The target is a winged helix-turn-helix domain-containing protein from Pseudomonadota, possibly just one domain of it: QARTLSVDGKPATLSSSEFALLKIFVNHALRTLTRKRLLELLHGPEYDGTDRGIDVQVWRLRRILETDPSTPRFIQTVRGRGYVFVPDGEAHAQT

The starting design is a 92-residue minibinder: DEEEEKEELLKEIEKAIKVFKRMAKSGSPKLRKKAENAIKLLKYMKRKIKSKKFNRRSFIVALLIIVILFLDLIIKFLKEKEEKEKKKKKNQ

Predicted complex (target, then binder):
Amino acid sequence: QARTLSVDGKPATLSSSEFALLKIFVNHALRTLTRKRLLELLHGPEYDGTDRGIDVQVWRLRRILETDPSTPRFIQTVRGRGYVFVPDGEAHAQT
Amino acid sequence: DEEEEKEELLKEIEKAIKVFKRMAKSGSPKLRKKAENAIKLLKYMKRKIKSKKFNRRSFIVALLIIVILFLDLIIKFLKEKEEKEKKKKKNQ
């Protein structure tokens, strides 16, 4: 189900897939999620594919949430592990 | 005024916590767990908002988190209510 929100006076629409991913991040706030774990949470435990599409979906979310998607504060990359949602936008990326 | 917006956000968080506590008491074990996790996140956000310099983007993201938590829990609550209605019909 798509959701519309206003960011800095511009309307932004979350697709069903973006909304699903954001819900996962919110429900796992401050926990580092591997790409494999994100795929399992999105598609179910029987999903056996490798999908680099997670990075594209994260990039799309960052463009909606972040002031500067190239310097993300809310959805941070944890190098070598995956992604973490930081609800307050602090520098929190840990191993 | 940023301080005024901060206080309103804290009020909305407290309201959400109260609602989710009621859902946790009356819901299934699955709904209770989701509500308890949502409450933990909201309490974390409240602590961070109180202790930090507040900005506009953080305000918008916090509101979005509250909306997402409400929608997720409301949808699950309504689905459970619907399932209970169907089970009552079958048992009659």

The site is a hydrophobic surface with polar edges. From its third helix, the binder lays Val61, Leu64, Ile65, Ile68 and Leu69 across a patch that includes target Leu5, Leu22, Val26, Phe74 and Phe85. From its second helix, Leu41 and Tyr44 cover target Ala29, Leu30 and Pro87. Around the rim, binder Lys52, Arg57 and Asp72 form salt bridges with target Asp88, Asp8 and Lys23, respectively.

All structures and outcomes here are computed predictions, with nothing measured at the bench. Every replacement is in the binder, and each mutant is built on and compared with the running best, initially the starting design.

Leu41 to Ala with Leu69 to Met ranks far lower. Binder Leu41, in the second helix, sits against target Val26, Ala29 and Pro87, while Leu69 meets the same valine from the binder's third helix. The mutant cannot be placed on the target with confidence. Alanine may leave a hollow and methionine may fit less snugly, but their effects cannot be separated.

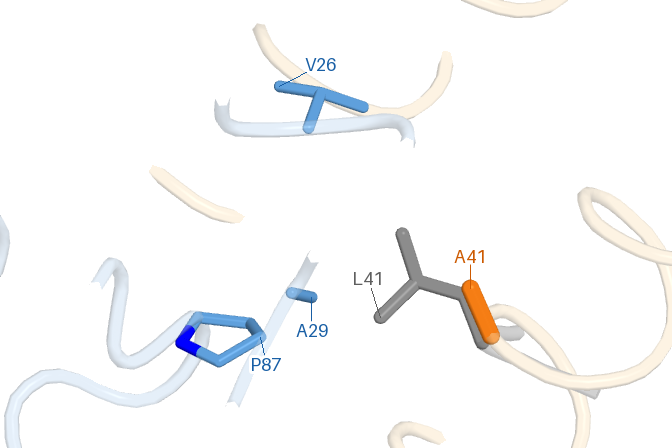
Leu41 to Ala, with the old side chain in gray, the new one in orange, and target Val26, Ala29 and Pro87 in blue. These views use one predicted model apiece and draw its polar contacts as dashes; the description keeps to bonds found in a majority of the models.

With Lys48 to Met, predicted binding is reduced. Either side chain reaches from the second helix to target Asp88, but methionine offers the carboxylate no positive charge, which is the likely cost. A new hydrogen bond from binder Lys34 to target Asn27 and a contact between binder Ile60 and target Val7 do not make up the difference.

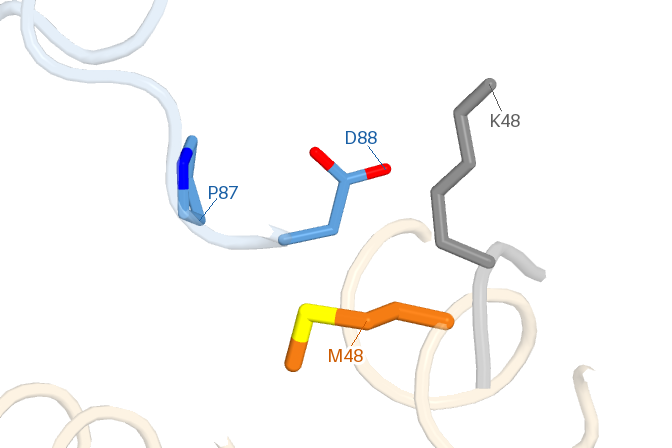
Lys48 to Met beside target Pro87 and Asp88.

Combining Tyr44 to Lys with Asp72 to Glu makes the modelled interaction much weaker. No reliable pose emerges. The first replacement removes a ring that rests on target Leu30 and Pro87, and the second lengthens the acid paired with target Lys23. Losing the ring is chemically the larger change, though either could contribute.

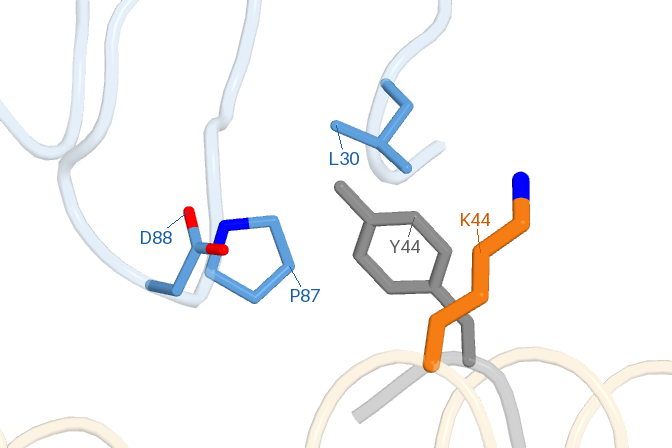
Tyr44 to Lys near target Leu30, Pro87 and Asp88.

Leu64 to Pro plus Ile65 to Met greatly reduces predicted binding. Both positions lie in the heart of the interface, the leucine against target Leu5 and Leu22 and the isoleucine against target Val26, Phe85 and Pro87. Proline lacks the backbone NH that a helix needs, so distortion of the third helix could explain why this mutant finds no convincing placement. The methionine's share is unknown.

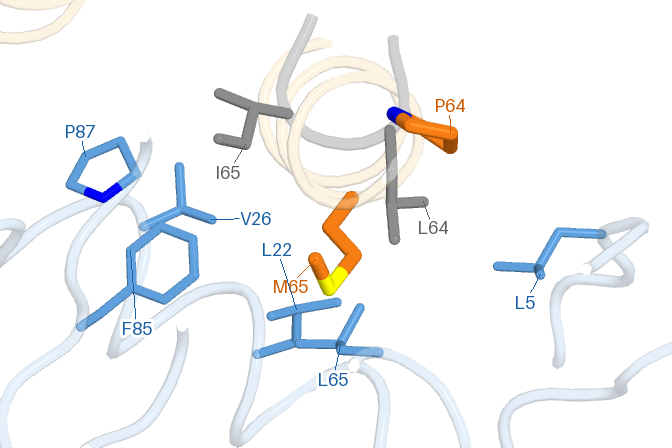
Leu64 to Pro and Ile65 to Met, laid onto the earlier design's pose, with target Leu5, Leu22, Val26, Phe85 and Pro87.

Lys52 to Asp ranks lower. From the loop between the second and third helices, the lysine forms a salt bridge with target Asp88 and leans on target Glu90. Aspartate keeps no lasting contact with the target, as one might expect of an acid facing other acids.

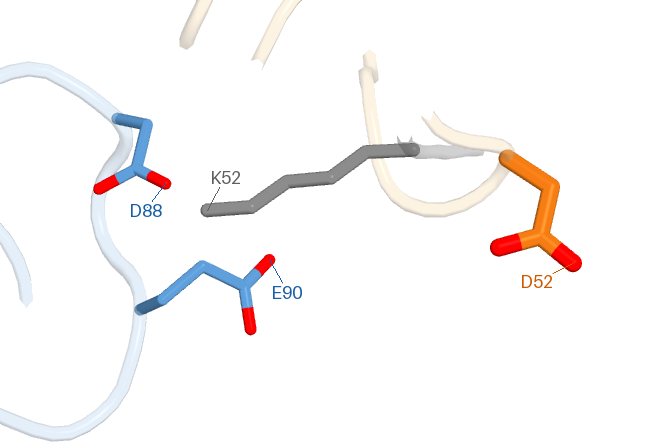
Lys52 to Asp with target Asp88 and Glu90.

Ser58 to Asp improves predicted binding. The serine, near the start of the third helix, only grazes target Phe74 and Asp88, whereas aspartate forms a salt bridge with target Arg73. The gain probably comes from giving an underused rim position a partner of opposite charge. This mutant becomes the running best.

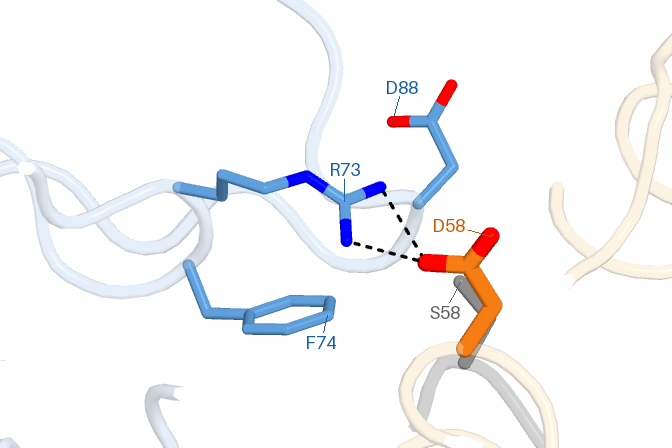
Ser58 to Asp among target Arg73, Phe74 and Asp88.

The modelled interaction gets much weaker with Tyr44 to Arg. In the running best, the tyrosine lies against target Leu30, Pro87 and Asp88 and hydrogen-bonds to that aspartate. Arginine still reaches the leucine and makes a salt bridge with the aspartate, but leaves the proline. Elsewhere, binder Lys52 loses target Glu90, while binder Arg57 gains a hydrogen bond to the backbone of target Ile64 and binder Ile68 picks up target Phe19. A charge pair appears to be a poor substitute for a flat ring over proline.

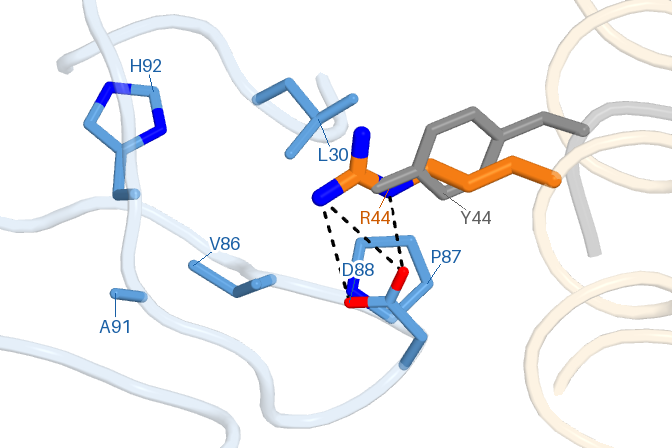
Tyr44 to Arg, with nearby target residues including Leu30, Pro87 and Asp88.

Arg57 to Ser together with Leu64 to Met ranks lower. Serine keeps the hydrogen bond to target Thr67 but gives up the arginine's contact with target Phe74. Methionine leaves target Leu5 and Leu22 for target Leu65. Both changes alter how the third helix packs, so this mutant alone cannot say which matters more.

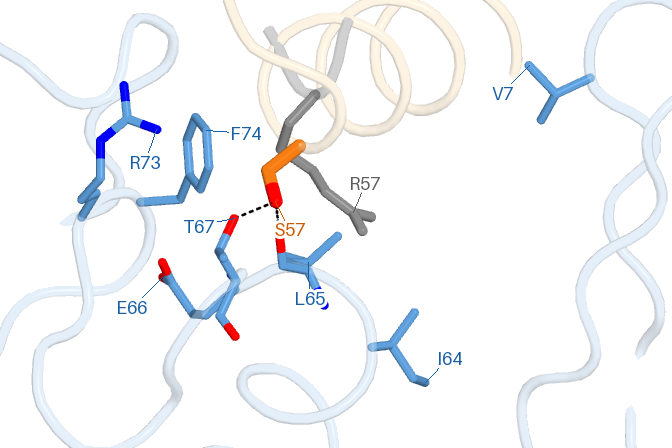
Arg57 to Ser in the neighbourhood of target Thr67, Arg73 and Phe74.

Predicted binding falls sharply for Leu41 to Thr with Leu69 to Ile. In the running best, the first leucine touches target Ala29 and Pro87 and the second touches target Val26; the mutant has no dependable pose. Both new side chains branch close to the backbone, and threonine is also shorter and more polar, so they may fail to fill the space the leucines occupy.

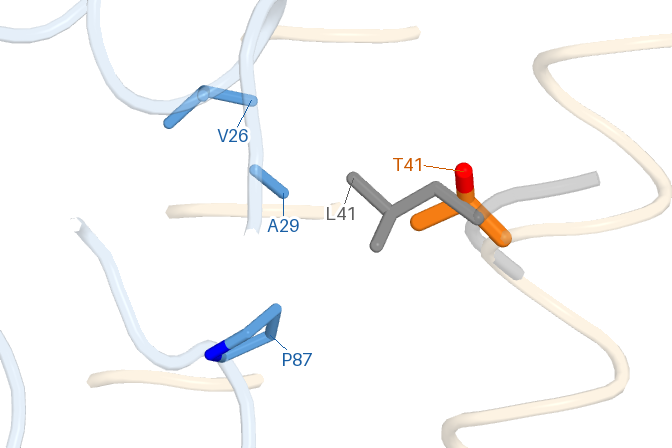
Leu41 to Thr next to target Val26, Ala29 and Pro87.

Asp72 to Thr leaves predicted binding essentially unchanged. The aspartate, on the third helix, has a salt bridge to target Lys23 and a hydrogen bond to target Asn27, and threonine hardly reaches either. Polar contacts at an edge compete with water, which may be why these are worth so little. The running best keeps its aspartate.

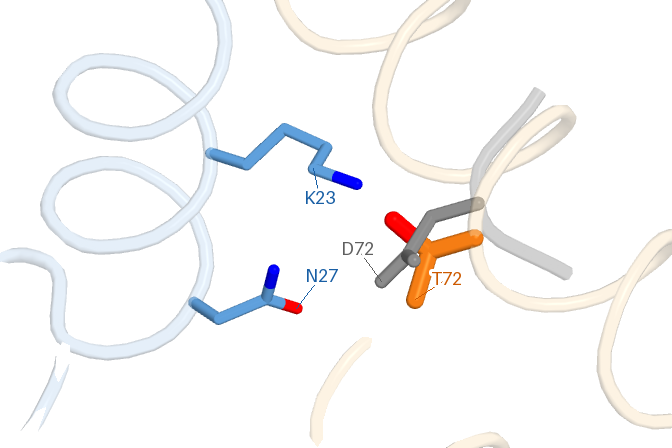
Asp72 to Thr opposite target Lys23 and Asn27.

The mutant carrying Lys52 to Leu and Leu71 to Ile ranks far lower. The new loop leucine still touches target Asp88 and Glu90 but cannot form a salt bridge. Binder position 71 is marginal either way, brushing target Arg3 and Phe19 before and only the phenylalanine after. Lost positive charge is the likelier cause and agrees with Lys52 to Asp, though the isoleucine may add to the drop.

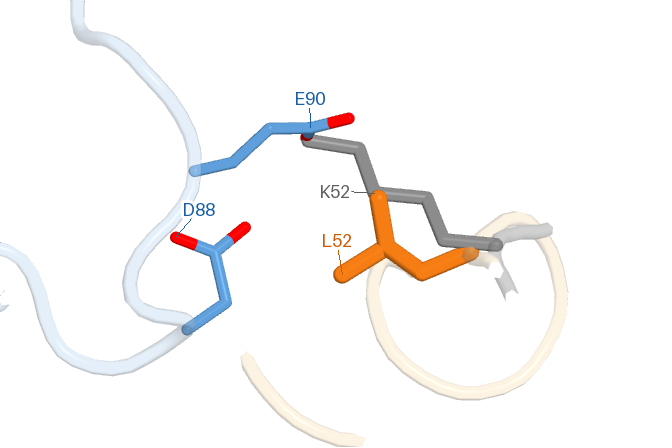
Lys52 to Leu beside target Asp88 and Glu90.

Arg57 to Ala ranks about level with the running best. Alanine loses the hydrogen bond to target Thr67 but stays in contact with target Phe74. Nearby, binder Val61 gains target Phe85, binder Ile68 gains target Phe19, and binder Leu64 loses target Leu22. The long charged side chain thus looks dispensable, which casts some suspicion on the methionine in the earlier pairing of Arg57 to Ser with Leu64 to Met. The alanine is not carried forward.

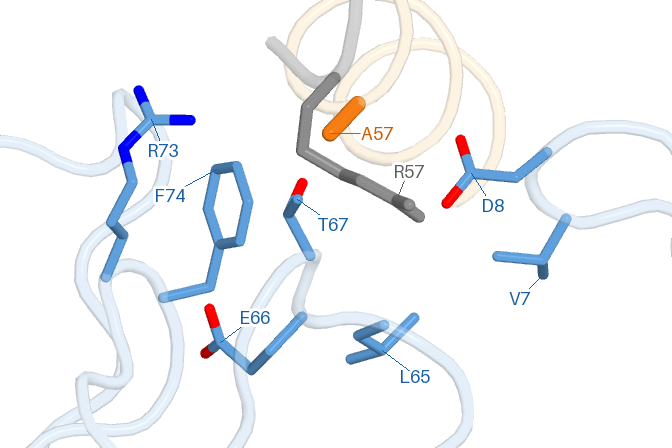
Arg57 to Ala, with target residues including Asp8, Thr67, Arg73 and Phe74.

Leu41 to Ile and Tyr44 to Trp together weaken the modelled interaction a great deal. Isoleucine loses the leucine's contacts with target Ala29 and Pro87 and only skims target Val26 and Asn27. Tryptophan covers the same residues as tyrosine, but without the hydrogen bond to target Asp88. Whichever loss dominates, staying hydrophobic and aromatic does not seem to be enough on this face of the second helix.

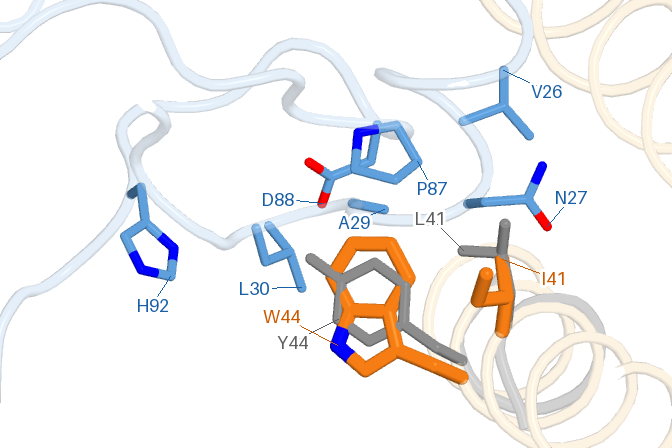
Leu41 to Ile and Tyr44 to Trp facing target Val26, Asn27, Ala29, Leu30, Pro87 and Asp88.

With Arg57 to Leu and Asp58 to Lys, predicted binding is greatly reduced. Leucine keeps target Phe74 and loses target Thr67, much as the tolerated alanine does. Lysine trades the salt bridge with target Arg73 for one with target Glu90, and binder Lys52 loses its own contact with that glutamate. The charge reversal is therefore the stronger suspect, perhaps because it abandons a useful partner to compete for one already in use.

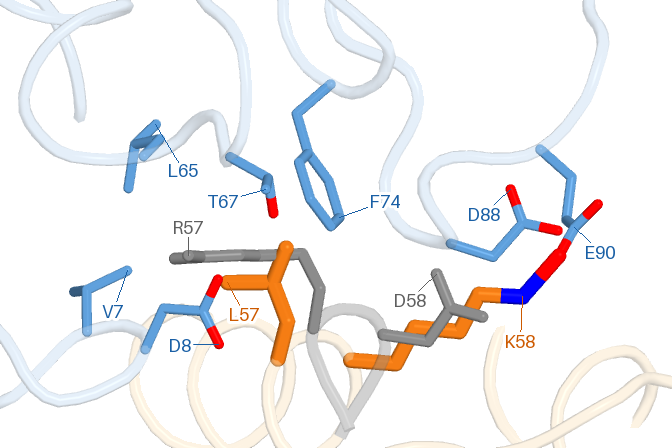
Arg57 to Leu and Asp58 to Lys near target Thr67, Phe74, Asp88 and Glu90.

Leu69 to Ala ranks far lower. The leucine contacts only target Val26, while alanine touches target Leu22 and Lys23 as well, because the binder shifts its pose. In the new position, binder Ala62 meets target Phe74 and Pro87, and binder Ile65 leaves target Val26 for target Leu65. Binder Arg57 and Leu64 also come away from target Phe74 and Leu22. The leucine's bulk may be what keeps the third helix seated.

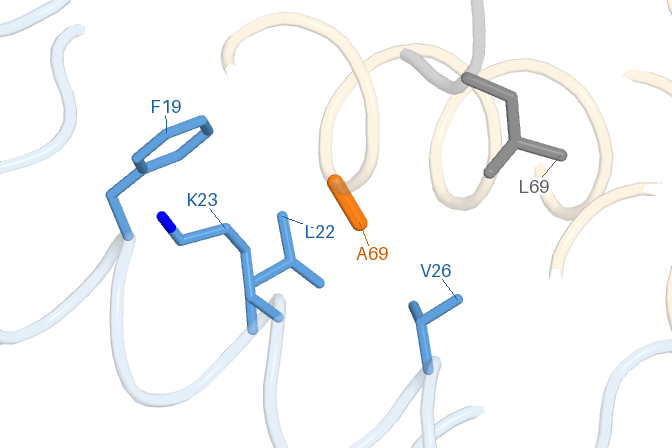
Leu69 to Ala, with the old binder laid onto the new pose, beside target Phe19, Leu22, Lys23 and Val26.

Pairing Lys48 to Gln with Leu64 to Ala gives a much weaker modelled interaction. Glutamine removes the positive charge next to target Asp88, alanine removes most of the side chain covering target Leu5 and Leu22, and the binder's placement becomes uncertain. Both losses are plausible causes, and neither is isolated here.

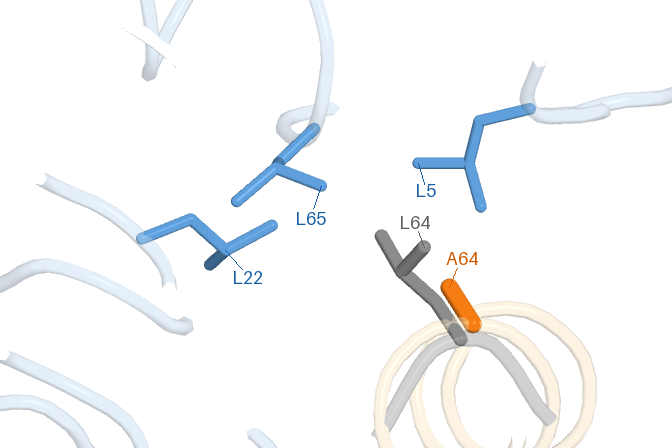
Leu64 to Ala with target Leu5, Leu22 and Leu65.

Ile60 to Lys with Phe70 to Tyr ranks higher. Both lie in the third helix. The isoleucine scarcely reaches target Asp8, whereas lysine rests against it, putting a positive charge near an acid, although no salt bridge is seen. Neither ring at binder position 70 makes a consistent target contact. The lysine is the easier explanation, but an indirect effect of tyrosine is possible, and both pass into the running best.

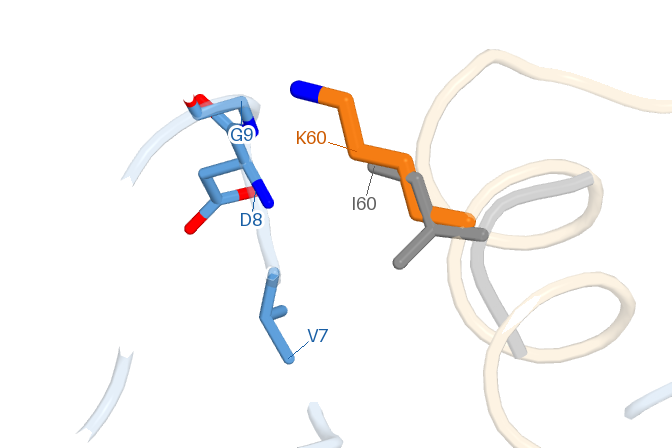
Ile60 to Lys alongside target Val7, Asp8 and Gly9.

Tyr44 to Arg, made on this updated design, reduces predicted binding by a wide margin. As before, arginine keeps target Leu30 and pairs with target Asp88 but loses target Pro87. Binder Lys48 gains a salt bridge to target Glu90 as binder Lys52 lets go of it. Seeing the same result in a second background strengthens the case for the tyrosine ring.

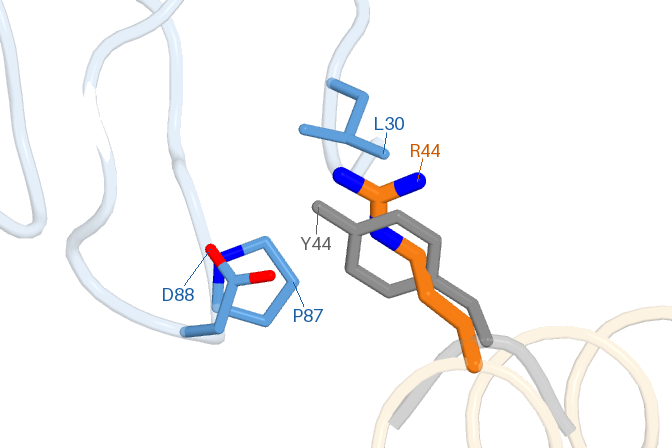
Tyr44 to Arg beside target Leu30, Pro87 and Asp88.

The modelled interaction gets stronger with Met45 to Ile and Ile74 to Thr. The methionine, in the second helix, only just reaches target Pro87, and isoleucine settles against it. Binder position 74, in the third helix, has no persistent target contact before or after. Closer packing around the proline is a reasonable explanation, though the threonine could act through the binder's own structure. Both replacements are kept.

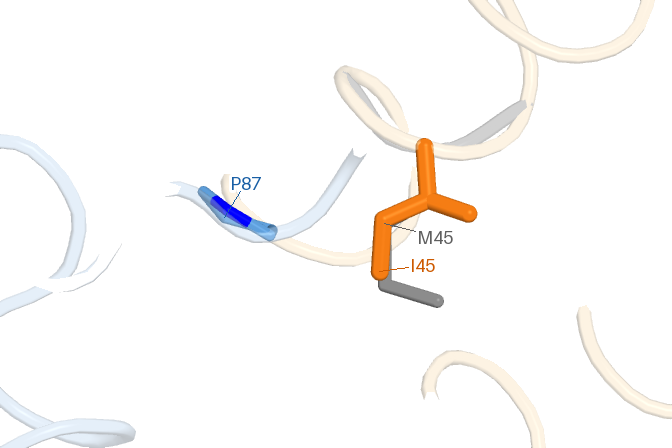
Met45 to Ile next to target Pro87.

That mutant is the best design overall. It carries Met45 to Ile, Ser58 to Asp, Ile60 to Lys, Phe70 to Tyr and Ile74 to Thr, ranks far higher than the start, and has a confidently predicted interface.

Its sequence is: DEEEEKEELLKEIEKAIKVFKRMAKSGSPKLRKKAENAIKLLKYIKRKIKSKKFNRRDFKVALLIIVILYLDLTIKFLKEKEEKEKKKKKNQ

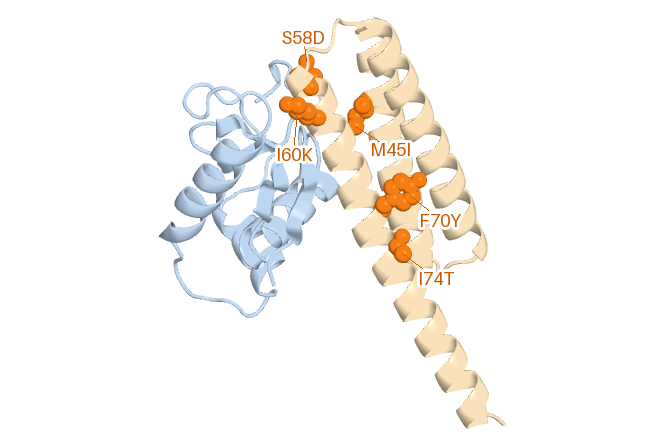
The final complex, with the target in pale blue, the binder in pale orange, and side chains that differ from the start as orange spheres.

Against this target, the predictions favor a closely fitted hydrophobic core. Binder Val61, Leu64, Ile65, Ile68 and Leu69 cover the surface around target Leu22, Val26, Phe74 and Phe85, while binder Leu41, Tyr44 and Ile45 gather around target Pro87. Single replacements give direct support for tyrosine at binder position 44 and leucine's bulk at 69. Leucine also looks preferred at 41 and 64, although those positions change only in combination with others. The case for binder Val61 and Ile68 rests on contacts alone.

At the rim, the predictions favor complementary charge: binder lysines at 48 and 52 toward target Asp88 and Glu90, and aspartate at 58 toward target Arg73. Lysine at binder position 60 may help, but it arrives with a second replacement, and its contact with target Asp8 is not among the steady ones in the final model. Binder Arg57 and Asp72 are more forgiving, accepting alanine and threonine, respectively, with little predicted change.

The changes to avoid are shrinking or reshaping the core leucines, putting proline in the third helix, neutralizing or reversing the charges at binder positions 48, 52 and 58, and trading the ring of Tyr44 for a salt bridge. The mutants that rank higher all leave the core side chains in place and give a marginal neighbouring position a side chain suited to the target residue it faces.